# Side-chain swaps in a nanobody directed at an acyl carrier protein

The site considered here, on an acyl carrier protein from Aurantimonadaceae, posed a problem of mixed chemistry. Its helices presented alanine, valine and other nonpolar side chains, bordered by acidic and basic groups and a short loop. A binder had to cover that greasy surface without leaving nearby polar groups stripped of water and unpaired.

Target sequence: MLTSAVDAASAEARAVVGPKVRAAIADILGVAKFEVTDGASLTNDLGADSLDLVEIAIELEGQFDVVLDDETVERAASVKDFVDAVMTCLARRAS

Starting nanobody: QVQLQESGGGLVQPGGSLRLSCAASGTSYRIAVMGWYRQAPGKERELVASIIRRSNPNYAESVEGRFTISRDNVKNTLYLQMNSLKPEDTAMYYCRDLFWPSWGQGTQVTVSS

All structures and effects on binding were computed from a model's assessment of each interface, and none was measured. Residues were numbered sequentially along each chain, without an antibody numbering scheme. Each variant was made from, and compared with, the best design so far, called the working design.

## CDR1 and the contacts with the target loop

The first variant swapped Ser28 to Gly and Tyr29 to Glu in the binder's CDR1, and predicted binding moved in neither direction. Position 28 had no steady target contact before or after. Tyr29 had only grazed the target's Arg93 and Ala94, and glutamate formed no lasting contact despite the nearby positive charge. Both positions appeared peripheral, and the starting sequence remained the working design.

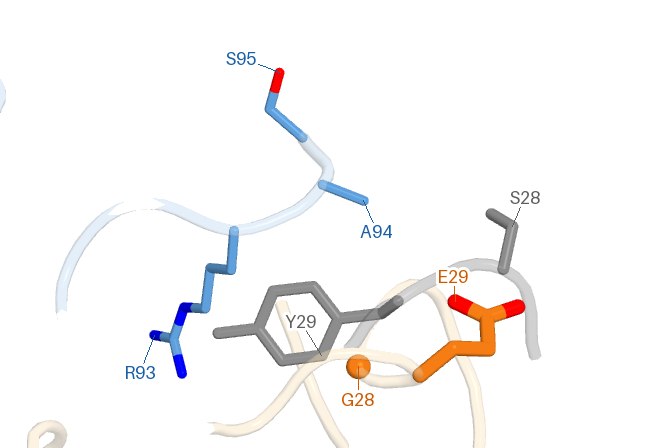
Tyr29 to Glu and Ser28 to Gly near target Arg93, Ala94 and Ser95, with old side chains in gray, new ones in orange and target residues in blue. Here and below, any dashes link polar atoms that lie close in one sampled model; the discussion ignores those that don't recur across predictions.

The Arg53 to Asn variant, in CDR2, brought neither gain nor loss in predicted binding and was set aside. Arginine had hydrogen-bonded to the backbone of the target's Phe64 and Asp65 and rested against Asp65 and Leu90. Asparagine retained only the bond to Phe64, which suggested that a long, charged side chain was dispensable here.

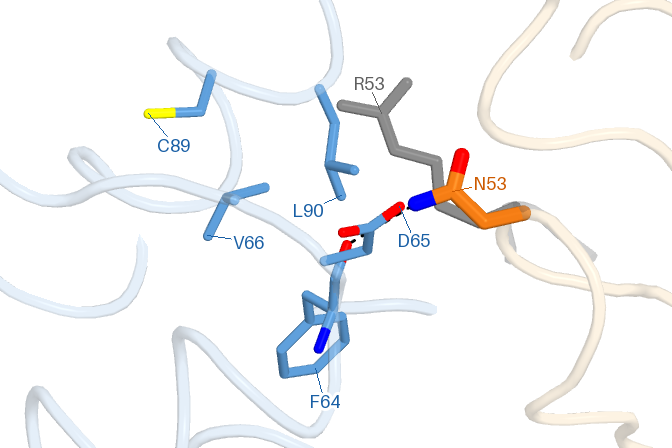
Arg53 to Asn beside target Phe64, Asp65 and Leu90.

## The nonpolar face of the helices

In the variant with Ile52 to Leu in CDR2 and Pro101 to Phe in CDR3, predicted recognition of the target was far poorer. Ile52 had lain against the target's Val16, Val17, Lys20, Phe64 and Leu90, and Pro101 against Ala5 and Ala9. The variant, which was discarded, could not be placed reliably on the target, so its contacts were unknown. Leucine branches farther from the backbone than isoleucine, and phenylalanine is much bulkier than proline; either could have spoiled the fit.

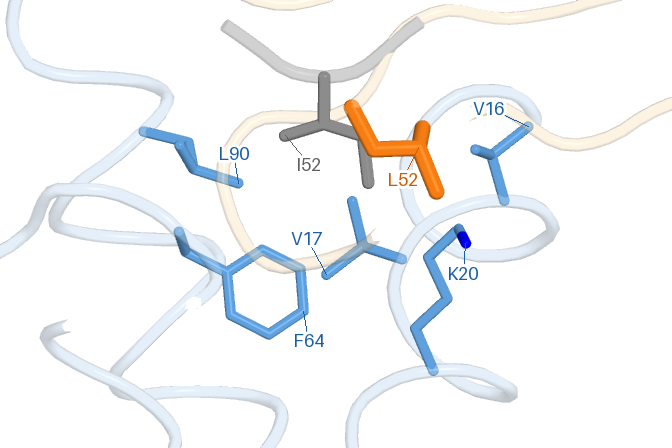
Ile52 to Leu, with the variant laid onto the earlier design's pose, among target Val16, Val17, Lys20, Phe64 and Leu90.

Swapping Phe99 to Asn in CDR3 left the nanobody a much weaker binder in the prediction. The phenyl ring had covered the target's Ala13, Met87, Leu90 and Ala91, whereas the asparagine variant had no dependable binding orientation. None of those target side chains offers a good hydrogen-bonding partner, so a small amide probably gave up nonpolar burial for nothing in return. Phe99 was retained.

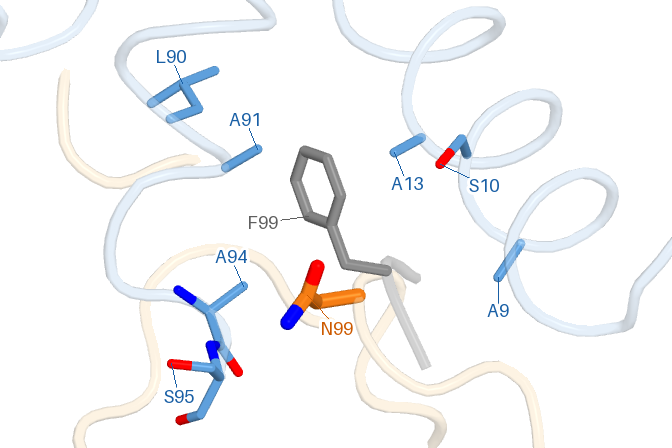
Phe99 to Asn, with the variant laid onto the earlier design's pose, near target Ala13, Leu90 and Ala91.

## CDR2 and the charged border

Relative to the working design, the variant with Ser28 to Gly and Asn58 to Asp was predicted to bind better, and both swaps were carried forward. Position 28 again made no steady contact. In CDR2, Asn58 had only brushed the target's Lys20, while aspartate, similar in size but negatively charged, formed a salt bridge with it.

The neighbouring contacts also changed. The binder's Arg53 settled against target Phe64, and Arg54 gained a backbone hydrogen bond with Gln63 and contact with Asp65, while some packing on target Val16, Val17 and Leu90 was lost. The new charge pair was a plausible explanation, although Asp58 was not tested alone.

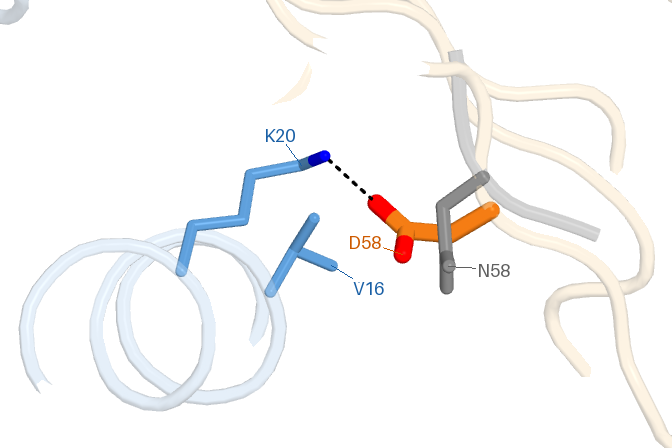
Asn58 to Asp beside target Val16 and Lys20.

For Ser55 to Gly in CDR2 together with Arg96 to Asn in CDR3, the computed verdict was essentially unchanged binding. Ser55 had hydrogen-bonded to the target's Lys20 and to the Gln63 backbone, packing against both residues, and Arg96 had formed a salt bridge with Glu12. Neither replacement held a steady contact. The binder shifted on the target, and its Arg30 gained a salt bridge with Asp65 while approaching the like-charged Arg93. Gains and losses may have cancelled, and the pair was not adopted.

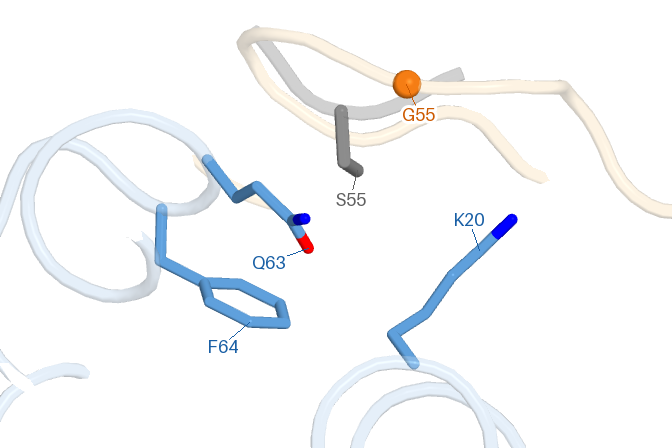
Ser55 to Gly near target Lys20, Gln63 and Phe64.

With Arg53 to Asn and Arg54 to Val, both in CDR2, the direction of predicted binding was downward, and the variant was dropped. Asn53 bonded to the backbone of target Phe64 but gave up arginine's contacts with Asp65. Arg54 had made a salt bridge with Asp65 and a backbone hydrogen bond with Gln63; valine made neither. The binder's Ser55 also lost its bonds to Lys20 and Gln63, and renewed packing on Val16 and Leu90 evidently did not compensate. Since Asn53 had been tolerated earlier, the cost may have come from position 54 or from removing both positive charges beside an acidic residue.

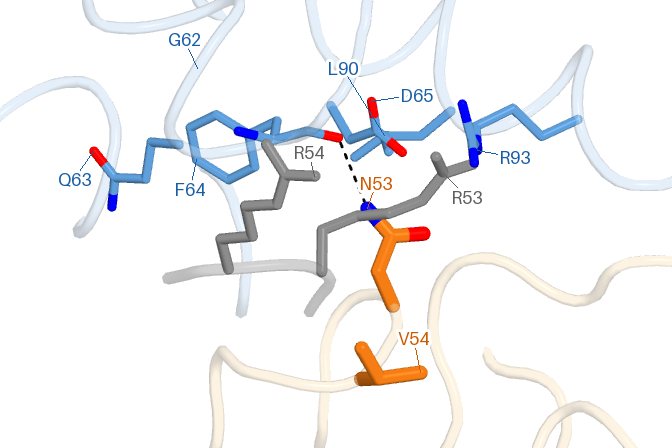
Arg53 to Asn and Arg54 to Val near target Gln63, Phe64 and Asp65.

The variant with Ser55 to Gly alone was a keeper, predicted to bind better, and became the working design. Glycine surrendered the serine's contacts with target Lys20 and Gln63. Elsewhere, however, the binder's Val33 came to rest on Val16, Phe64 and Leu90, and Arg53 no longer crowded the like-charged Arg93. Ile52 lost contact with Val16, and Arg54 stopped packing on Asp65.

Glycine permits backbone conformations unfavorable to other residues and may have let the binder seat more comfortably. Because the same swap had brought no gain alongside Arg96 to Asn, the comparison also suggested that Arg96, with its salt bridge to Glu12, was useful.

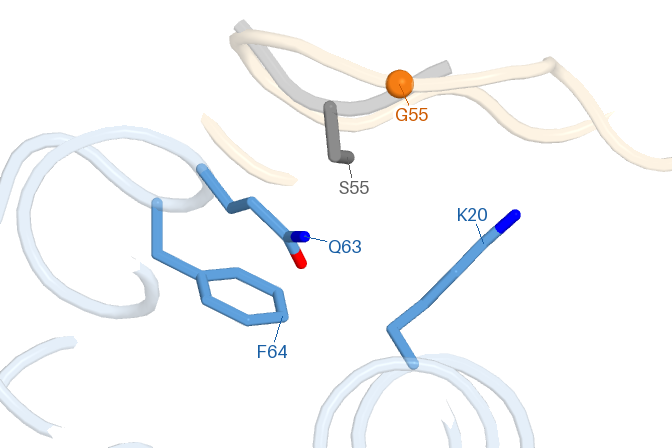
Ser55 to Gly, as a single swap, beside target Lys20, Gln63 and Phe64.

## The final helix and the margins of the site

In the Phe99 to Arg variant, modelled recognition of the target was far poorer, and the swap was rejected. The ring by then touched target Val17 as well as Ala13, Met87, Leu90 and Ala91. With arginine, no trustworthy arrangement of the complex emerged. Its length was apparently no substitute for a nonpolar ring, perhaps because this patch offered nothing to offset a buried charge.

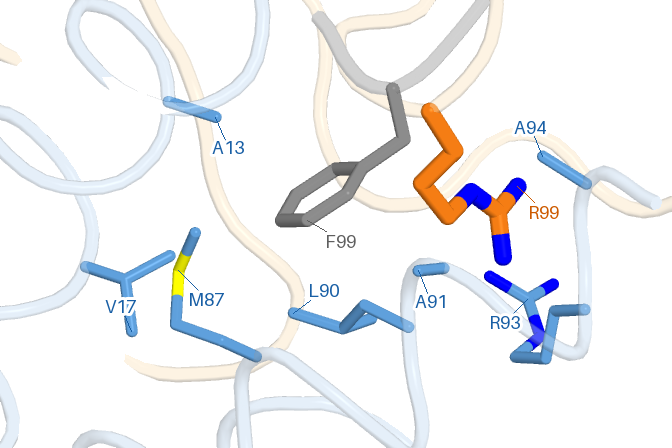
Phe99 to Arg, with the variant laid onto the earlier design's pose, among target Ala13, Val17, Met87, Leu90 and Ala91.

Swapping Ala32 to Asn in CDR1 and Trp100 to Ile in CDR3 gave a stronger predicted binder, and both entered the working design. Ala32 had made only glancing contact with the target's Leu90 and Arg93, whereas the asparagine amide reached the backbone of Phe64 and hydrogen-bonded to it. Isoleucine rested on target Ala94, as tryptophan had, so that contact did not need a large ring. The binder's Val33 lost its contact with Val16. The gain could not be divided between the two swaps.

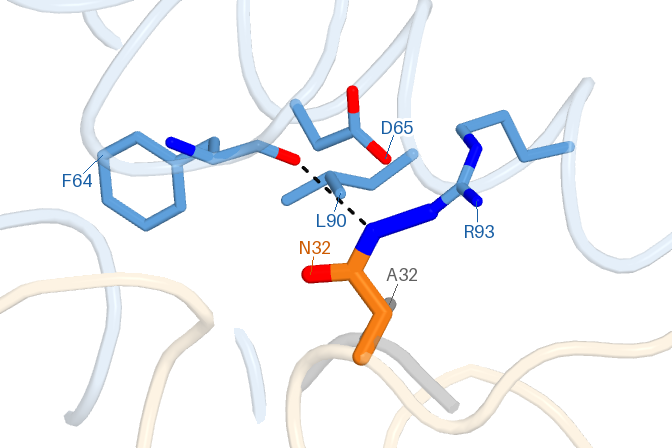
Ala32 to Asn near target Phe64, Asp65, Leu90 and Arg93.

Relative to this working design, Arg53 to Ser with Asn56 to Gln probably bound about the same, according to the model, and neither CDR2 swap was kept. Serine lost the salt bridge to target Asp65 but preserved packing on Phe64 and the backbone hydrogen bond with Gln63. Position 56 bonded to Lys20 through its own backbone in both designs. Such main-chain contacts can survive a change of side chain, which may explain the tolerance.

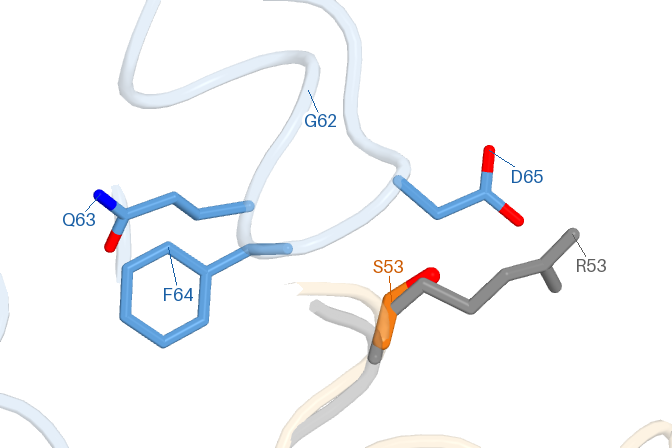
Arg53 to Ser beside target Gln63, Phe64 and Asp65.

The computed verdict on Pro101 to Ala was practically unchanged binding, and proline stayed. By this stage the CDR3 proline only skimmed the target's Val6, and alanine made no steady contact. There was apparently little to lose by shrinking this residue at the edge of the site.

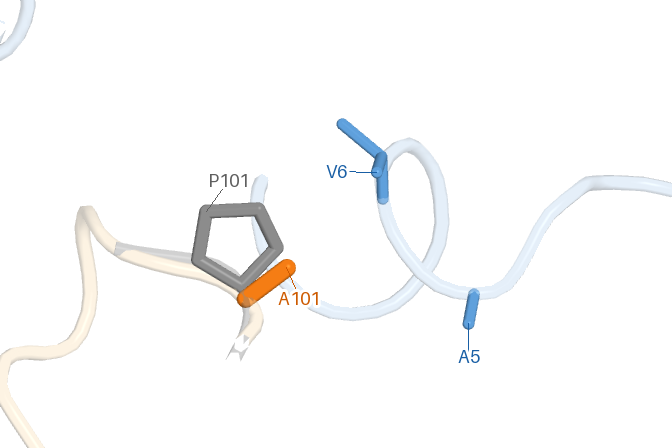
Pro101 to Ala near target Ala5 and Val6.

## The surface around target Phe64 and Leu90

For Ile52 to Val combined with Phe99 to Ile, predicted binding went steeply downward, and the variant was discarded. Val52 preserved isoleucine's contacts with target Lys20 and Phe64 and added Gln63. Ile99 touched only Leu90 and Ala94, leaving behind the ring's contacts with Ala13, Val17, Met87 and Ala91. This suggested that nonpolar character without the ring's reach was insufficient, although the smaller residue at 52 may have shared the blame.

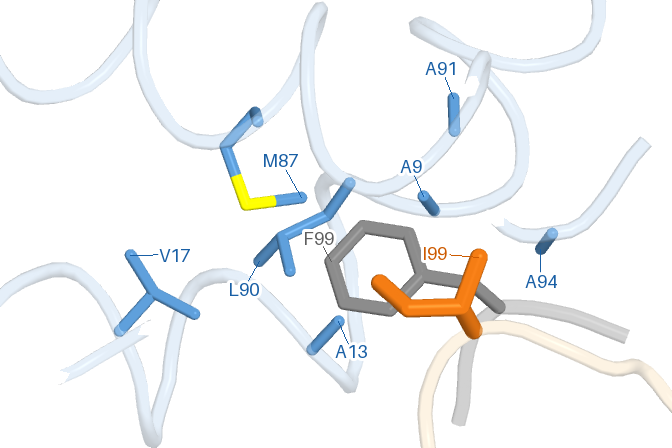
Phe99 to Ile among target Ala13, Val17, Met87, Leu90, Ala91 and Ala94.

The variant with Asn32 to Arg and Phe99 to Ile was dropped, as it was predicted to bind worse. Arg32 exchanged the bond to target Phe64 for bonds to the backbone of Asp65 and Leu90. It packed against those residues and Arg93, but this brought two positive charges close together. Ile99 reached only Ala13 and Leu90, while the binder's Val33 picked up Val17. The decline was smaller than in the preceding variant; reduced coverage at position 99 was common to both, though never isolated.

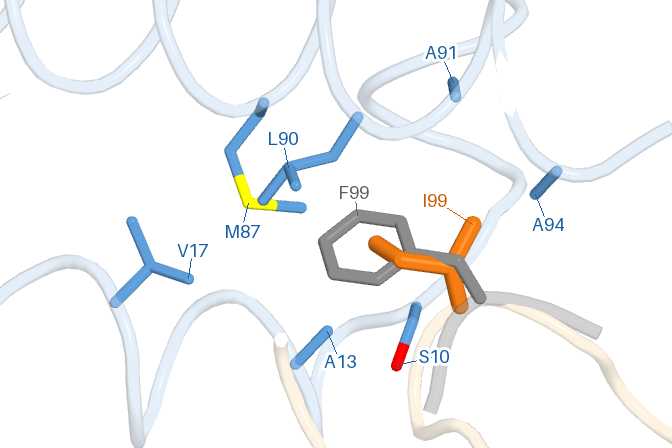
Phe99 to Ile near target Ala13, Val17, Met87, Leu90 and Ala91.

In the Asn32 to Ile variant, predicted recognition was intact but no better, so asparagine remained. Isoleucine lacked the hydrogen bond to the target's Phe64 backbone and instead nestled against Phe64, Leu90 and Arg93. At this boundary between polar and nonpolar surface, packing seemed able to replace a hydrogen bond.

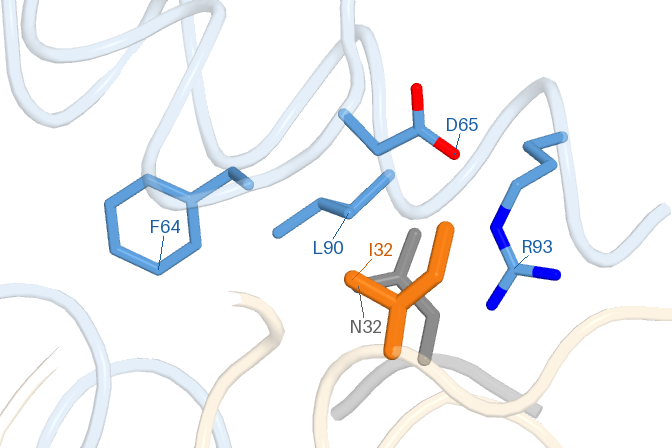
Asn32 to Ile beside target Phe64, Asp65, Leu90 and Arg93.

Swapping Arg53 to Phe and Arg96 to Pro produced a weaker predicted binder, which was not kept. Phe53 maintained the backbone bond with target Gln63 and the packing on Phe64 and Asp65, but could not form the salt bridge. Pro96 lost the salt bridge to Glu12. Although the binder's Arg45 paired with that glutamate instead, Tyr37 lost its hydrogen bond to it, and Phe99 and Ile100 drew away from Val17 and Ala94, respectively. Proline's constrained backbone may have disturbed CDR3, but the two swaps were not separated.

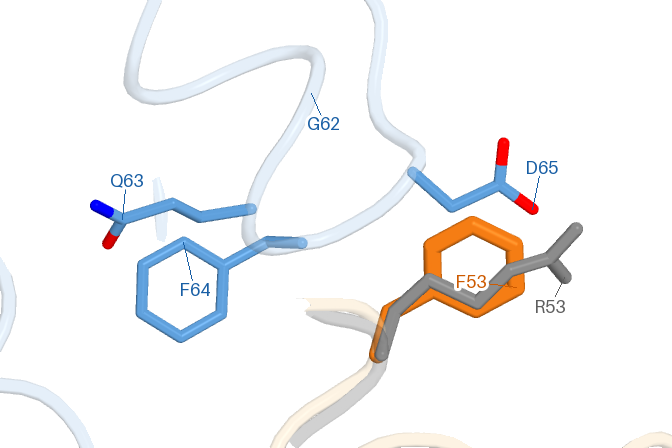
Arg53 to Phe near target Gln63, Phe64 and Asp65.

## The assembled interface

The best design overall carried Ser28 to Gly, Ala32 to Asn, Ser55 to Gly, Asn58 to Asp and Trp100 to Ile. It was predicted to bind far better than the starting nanobody, and its interface was modelled with confidence.

Final nanobody: QVQLQESGGGLVQPGGSLRLSCAASGTGYRINVMGWYRQAPGKERELVASIIRRGNPDYAESVEGRFTISRDNVKNTLYLQMNSLKPEDTAMYYCRDLFIPSWGQGTQVTVSS

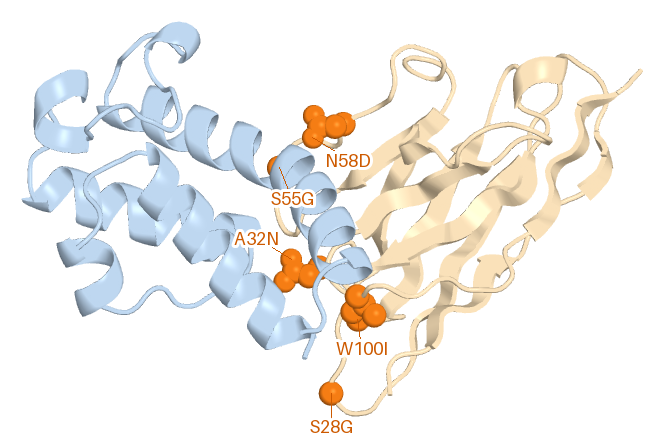
The whole final complex, with the target in pale blue, the binder in pale orange and side chains that differ from the start as orange spheres.

The predictions favored a nonpolar center built on the binder's Phe99, spanning target Ala13, Val17, Met87, Leu90 and Ala91, with Val33, Ile52, Leu98 and Ile100 covering adjacent surface. Around it they favored complementary charges: binder Asp58 against target Lys20, Arg96 against Glu12 with support from Tyr37, and Arg54 against Glu59. CDR2 also held the backbone of target Gln63 and fared better with glycine at 55.

Binder position 32 accepted an amide or a branched nonpolar side chain, position 53 tolerated smaller polar residues, and positions 28, 29 and 101 offered little in the swaps tried. The predictions argued most strongly against a polar or charged residue at 99. In combination with other swaps, they also disfavored isoleucine at 99, leucine or valine at 52, valine at 54, proline at 96 and phenylalanine at 101.